Side-chain swaps in a nanobody designed against a Legionella phosphotransferase family protein

The target was a phosphotransferase enzyme family protein from Legionella, with the sequence: MISCGDVTLRHLFKEKVDPALLNTGVLNYTKIQRTVENKLPKLIALNIPDWRIGKIPLLYHGLIEQEEFLISDGLSKEEITALKNAYEFCTTLCKSLSKYQISETMNHCDFQDNNMVLNQKTGNISIIDWGETVITHPFLSLSGCLWNITYFHEIKPSDKIYEDFQRQWISPWLDMHQERDLLDALKITTQLTGIFAALGYKRMYVATMAQTRTVQQEHPGSVAGCLRSFLTESRLA

The starting nanobody, numbered sequentially along its chain, was: QVQLQESGGGLVQAGGSLRLSCAASGSGFSILAPTWYRQAPGKQREWVATMNTNDVTAYASSVEGRFTLSRDNAKNTVYLQMNSLKPEDTAVYYCNLVFMGNGYWGQGTQVTVSS

Modelled complex:
Amino acid sequence: MISCGDVTLRHLFKEKVDPALLNTGVLNYTKIQRTVENKLPKLIALNIPDWRIGKIPLLYHGLIEQEEFLISDGLSKEEITALKNAYEFCTTLCKSLSKYQISETMNHCDFQDNNMVLNQKTGNISIIDWGETVITHPFLSLSGCLWNITYFHEIKPSDKIYEDFQRQWISPWLDMHQERDLLDALKITTQLTGIFAALGYKRMYVATMAQTRTVQQEHPGSVAGCLRSFLTESRLA
Amino acid sequence: QVQLQESGGGLVQAGGSLRLSCAASGSGFSILAPTWYRQAPGKQREWVATMNTNDVTAYASSVEGRFTLSRDNAKNTVYLQMNSLKPEDTAVYYCNLVFMGNGYWGQGTQVTVSS
């Protein structure tokens, strides 16, 4: 599949992120998201999971009730109690996000520069590894990508370049929405990212449970870590 | 990739003060939501304090008003100022950098408060 001359953006960014190149990859992705907005019944018929924001509170509740699993993944009983107490915060965030009426669409679930491939001959950037796709709020992909650039490229949320990414990545929605509302929605999706990522890891744990190498064996504690990120948001609310 | 170093623990009399530090280093470093936990002998680890990137802080009710969390972004260091210490504050204090997936933990620093 990868031809001679293909390279991931993560590889190109080893020394430094190229903002223009990253923005191009994100723009290619958001165009796909906008195109798919009116095709959700087709995606559901293909068994793409429906994790739209209205369903997130129920999915969250189902996850945090699995106490033996959560302990096995590294959460303490105190943390599980705190997550149960944070249910109303989860519900409040989802309701607040929904009022902006941003159309929900497909979400890659692992959208980051290591899944963006530059064809060096043509200059085209392709998005790869769509196998975990769900239907949900489009900005959850952007929040996940922002998390990845802070982790892999030492870009802090307080840096000007981070703010520039936020503004550029929401810009495809300026046709229907005010920038302030889009930035507020992005903030809310950033606060929800821990729940969304935890659900994603849990889905992969279950899907590989009968295999010789499970996702839980390769990524132990990932559900717990994602839920801790949500706890941090809840505690600061 | 990220290395966390706690320091500043020690023995102090009730009513005294200590300042804990958590310095982060290494390639790929980021302090997104620095968090302090503590674990007393025979007890489960408990949350103490958290800060976000906008310097908004939250504290466990048992320490609120006595402990103050701050950061120095130039040094990638987080501080926990502990005032009016009580014997029940005796514990190993851990700094944690919360990331999606696995977080990073320091080795801990012992705080002992004598009556």

Every structure and effect reported here came from computational prediction of the interface, not from measurement.

The first candidate, N52P in CDR2, ranked far lower than the starting design, which remained the template. Binder N52 had rested against target L236, but with proline the nanobody could not be placed reliably. Proline restricts the backbone and removes its amide hydrogen, so it may have distorted the loop.

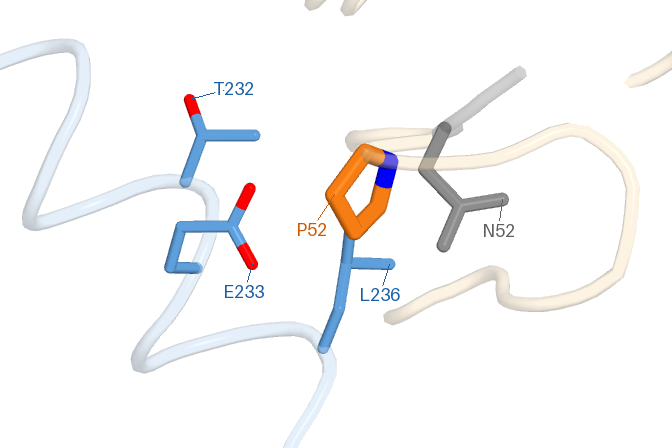
N52P is laid onto the template's pose near target T232, E233 and L236, with the old side chain gray, the new one orange and target residues blue. Only one of the repeated predictions is pictured each time, with dashes for its possible hydrogen bonds; the description keeps to bonds found in a majority of the models.

A58D, also in CDR2, was computed to be strongly unfavorable. The alanine had packed against target R235 and L236, whereas the aspartate candidate gave no dependable binding geometry. Despite the nearby arginine, a carboxylate may have been too costly to bury beside leucine.

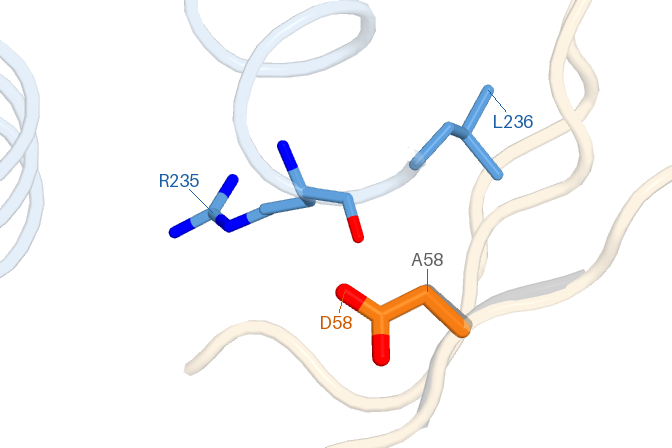
A58D is superimposed on the template's pose beside target R235 and L236.

G28A+F99Y+G103D ranked higher and became the template. In CDR1, A28 kept the backbone hydrogen bond to target E154 and added contact with Y151. In CDR3, Y99 preserved the aromatic packing against target W147 and Y151 while forming a hydrogen bond to T150. D103, replacing a glycine with no lasting contact, met target G225 and formed a salt bridge with R228. Elsewhere, binder I31, M100 and N102 gained contacts, and V98 lost target S229. The new polar pairings plausibly helped, although no swap was tested alone.

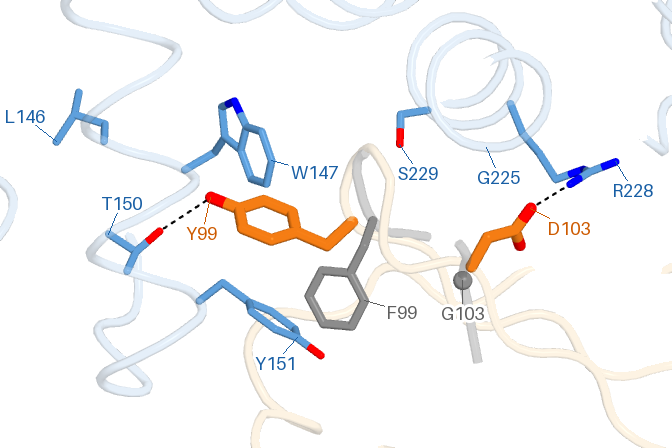
F99Y+G103D is shown with target residues including W147, T150, Y151, G225 and R228.

A28R+V98F+N102R ranked far lower than this template. R28 only grazed target Y151, F152 and E154, lacking the alanine's backbone hydrogen bond. In CDR3, F98 extended the valine's contact with target G225 to W147 and C226, while R102 lost the asparagine's packing on Y151. Binder Y99 also lost its hydrogen bond to target T150. A looser hold along the target's T150 to E154 stretch may have outweighed the added aromatic packing.

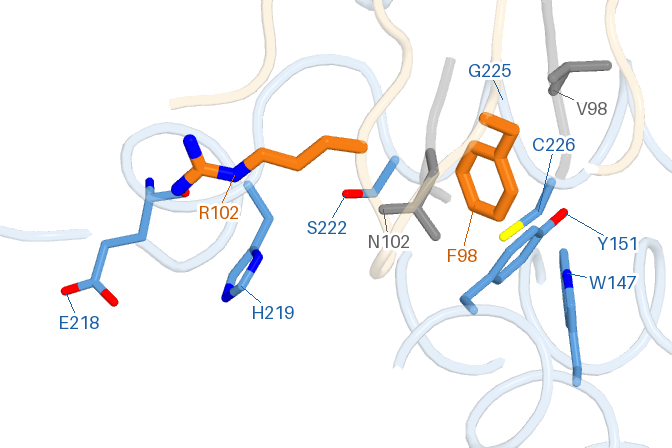
V98F+N102R is shown with target residues including W147, Y151, G225 and C226.

The combination A28R+V56R+V98H was computed to be favorable and was carried forward. Here R28 lay against target Y151 and E154 and hydrogen-bonded to the Y151 backbone. In CDR2, R56 retained the valine's packing on target L236 and added a hydrogen bond to its backbone. H98 exchanged contact with target G225 for R228 and S229, with a hydrogen bond to T232. Binder I31 and Y99 gained packing on target T150, though Y99 lost its hydrogen bond there. Arginine is well suited to reaching exposed backbone carbonyls, but the differing behavior of R28 in the two candidates suggested that its role depended on the accompanying swaps.

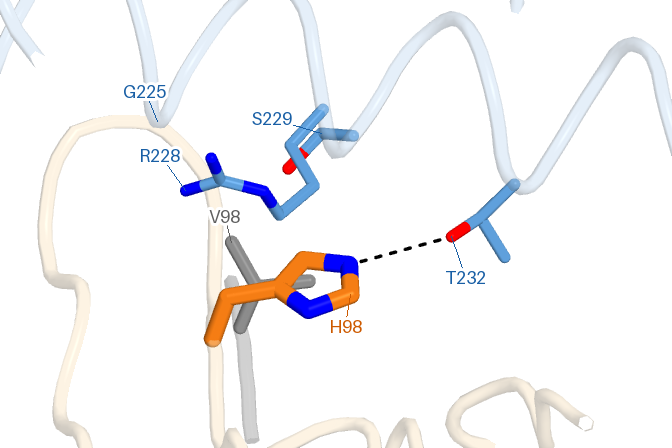
V98H is shown beside target G225, R228, S229 and T232.

N102K in CDR3 left the ranking essentially unchanged and was not adopted. The asparagine had both packed against and hydrogen-bonded to target Y151, and lysine kept only the packing. That hydrogen bond therefore appeared to contribute little.

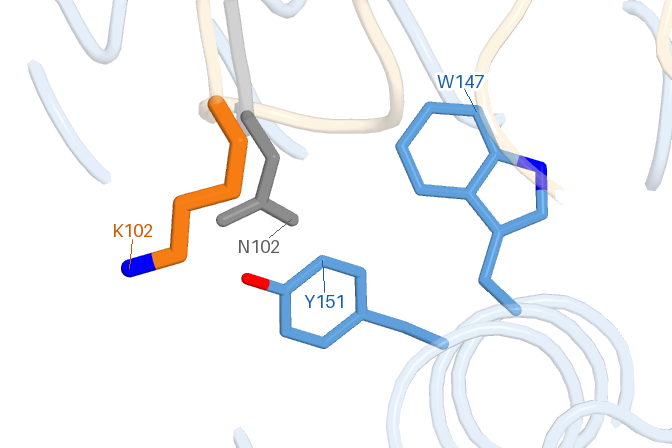
N102K is shown next to target W147 and Y151.

Three CDR2 swaps, T50I+R56Y+T57I, were together computed to be strongly unfavorable. I50 packed against target T232 and R235, where threonine had only brushed T232, and position 57 remained marginal. Y56 stayed on target L236 but lacked the arginine's hydrogen bond to its backbone. Binder A58, M100 and D103 lost packing on target R235, T193 and G225, respectively. Losses extending into CDR3 suggested that the reshaped CDR2 had shifted how the nanobody sat.

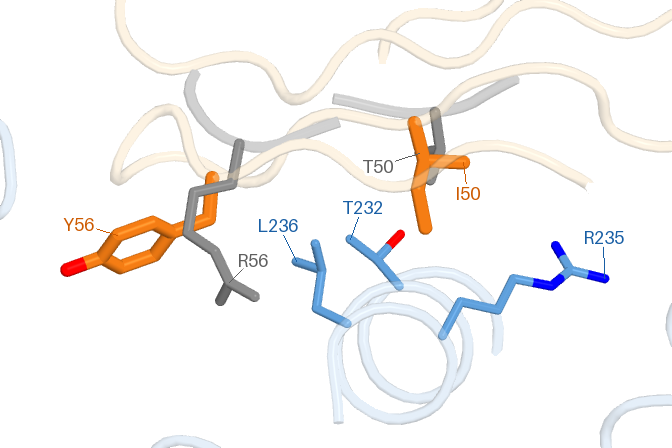
T50I+R56Y is shown with target T232, R235 and L236.

With G101P in CDR3, the candidate ranked higher and replaced the template. Glycine had made only glancing contacts, whereas the proline ring packed against target Y201 and S222. Binder H98 and Y99 gained hydrogen bonds to the backbones of target G225 and W147, respectively. In exchange, binder Y37 and H98 lost contacts with target R228, and binder I31 left target E154. A side chain that reached Y201 and S222 while fitting the surrounding loop was a likely source of the benefit.

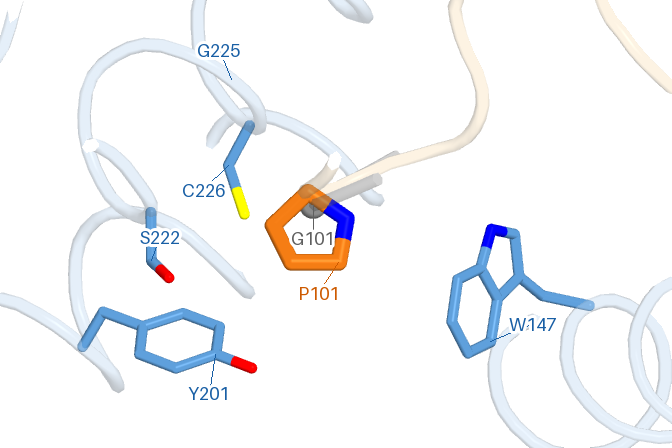
G101P is shown among target W147, Y201, S222, G225 and C226.

The neighboring swap M100Y was computed to be unfavorable. Methionine had occupied a pocket lined by target W147, T193, A197, C226 and S229, with its own backbone hydrogen-bonded to W147. Tyrosine touched the same residues but lost that bond, and binder H98 traded its hold on target G225 for a hydrogen bond to T232. The rigid ring probably fitted the pocket less readily than a flexible, unbranched chain.

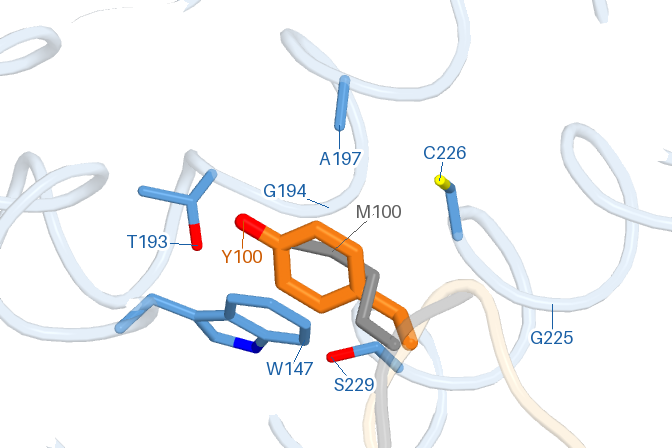
M100Y is shown with target residues including W147, T193, A197, C226 and S229.

N52D+A58G+M100L ranked lower than the template. L100 reproduced the methionine's contacts, and D52 still packed against target L236. G58, however, gave up the alanine's packing on target R235 and scarcely reached L236. Binder T50 gained contact with target L236, while binder R56 lost its hydrogen bond there. These changes pointed toward CDR2, although a cost from the branched leucine could not be excluded.

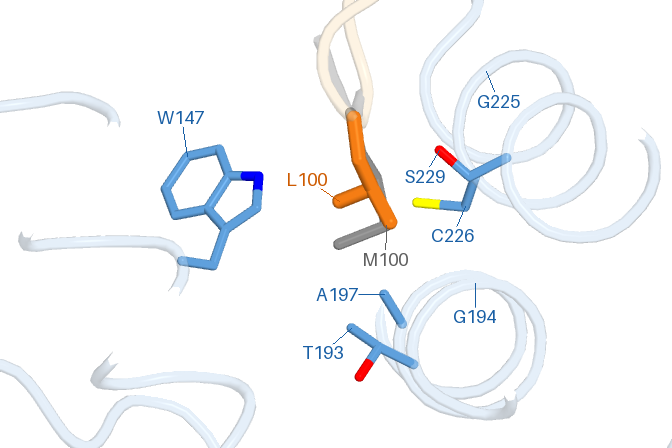
M100L is shown with target residues including W147, T193, A197, C226 and S229.

I31V in CDR1 was computed to be roughly neutral, so isoleucine was retained. It had packed on target T150 and Y151, whereas the shorter valine met Y151 and E154. Binder R28 gained contact with target F152 and binder S30 hydrogen-bonded to target E154, but binder Y99 lost its packing on target T150. The gains and losses apparently balanced.

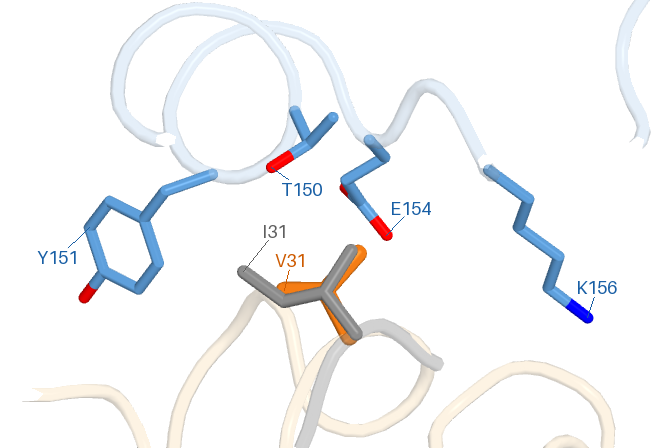
I31V is shown near target T150, Y151, E154 and K156.

The candidate carrying R56Q+H98L+P101Y ranked far lower. Q56 hardly reached target L236, losing the arginine's hydrogen bond. L98 packed on target G225, R228 and S229, but lacked the histidine's bond to the G225 backbone. Y101 kept target Y201 and exchanged S222 for A197 and C226. Meanwhile, binder M100 lost its hydrogen bond to target W147 and its packing on T193 and A197. The tyrosine may have intruded on the methionine's pocket, though its effect could not be separated from those of the other swaps.

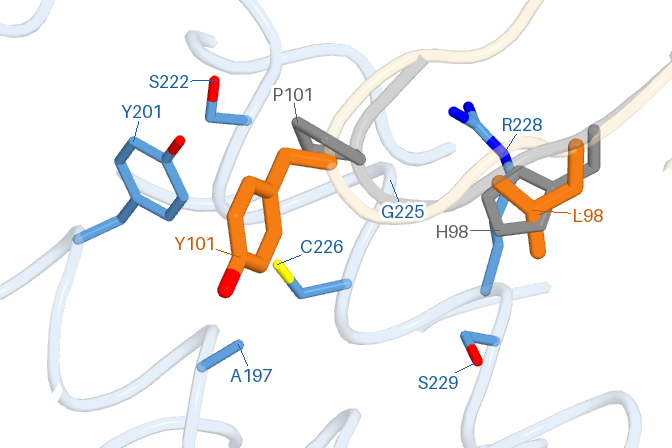
H98L+P101Y is shown with target residues including A197, Y201, G225, C226 and R228.

T50S+R56N+D103G was computed to be unfavorable. Position 50 made only faint contact as either threonine or serine. The short N56 lost the hydrogen bond and most of the contact with target L236, and G103 abolished the packing and salt bridge with target R228. Either loss, or both, could have accounted for the result.

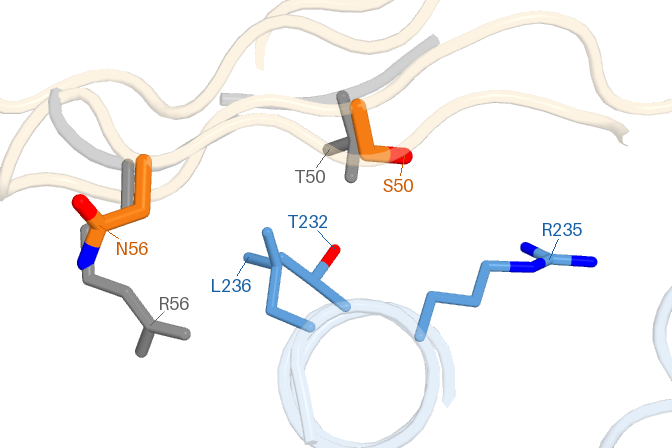
T50S+R56N is shown beside target T232, R235 and L236.

P101E ranked about level with the template, which kept its proline. Glutamate preserved the packing on target Y201 and S222, added contact with W147, and hydrogen-bonded to W147 and Y201. Binder framework residues Y37 and R45 also gained hydrogen bonds, but binder H98 lost its hold on target G225 and binder A58 left target L236. Proline's rigidity thus seemed dispensable when another side chain covered the same surface and supplied polar contacts.

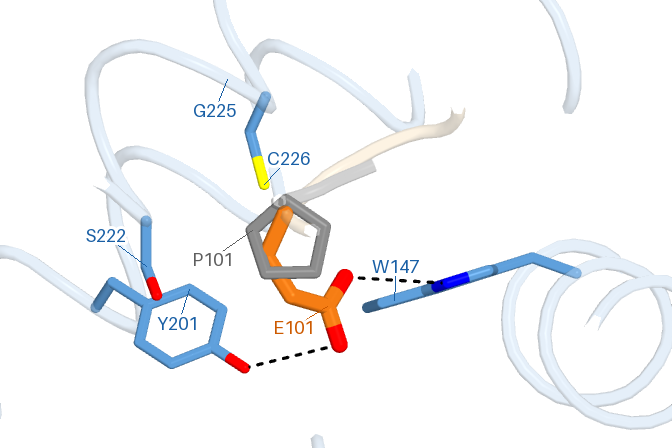
P101E is shown among target W147, Y201, S222, G225 and C226.

The best design overall was the template established by G101P, which differed from the start by G28R+V56R+V98H+F99Y+G101P+G103D. It ranked far higher than the starting nanobody, and its interface was predicted with confidence. Its sequence was: QVQLQESGGGLVQAGGSLRLSCAASGSRFSILAPTWYRQAPGKQREWVATMNTNDRTAYASSVEGRFTLSRDNAKNTVYLQMNSLKPEDTAVYYCNLHYMPNDYWGQGTQVTVSS

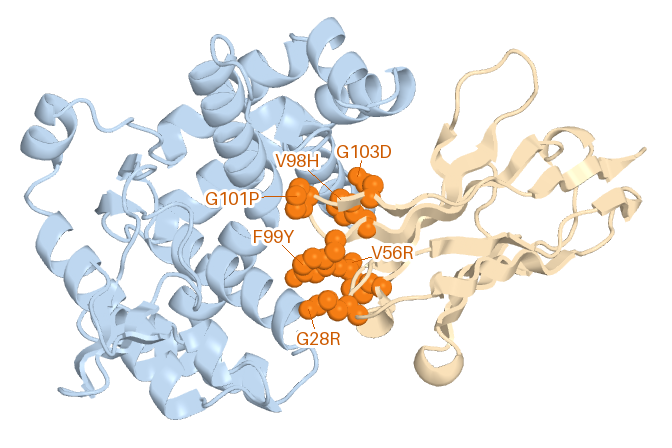
The final complex is shown with the target pale blue, the binder pale orange and the side chains that differ from the start as orange spheres.

Overall, the predictions favored a CDR3 fitted closely against the target helices bearing W147, A197 and G225. The preferred binder had an aromatic Y99 against target W147 and Y151, a flexible hydrophobic M100 in the adjoining pocket, and proline or glutamate at 101 against target Y201 and S222. A hydrogen-bonding H98 and an acidic D103 facing target R228 completed the loop. On its flanks, binder arginines at 28 and 56 reached the target backbone at Y151 and L236. Support for the choices at 28, 56, 98, 99 and 103 came only from combined swaps. The unaltered framework contributed Y37 and R45 against target E79, and W47 against target R235.

The predictions also favored keeping binder N52 and the small, nonpolar A58 beside target L236, while tolerating valine at 31 and lysine at 102. They weighed directly against proline at 52, aspartate at 58 and tyrosine at 100. With less certainty about the cause, they disfavored combinations that placed phenylalanine or leucine at 98, put tyrosine at 101, or gave up the hydrogen bond from binder R56 or the salt bridge from binder D103.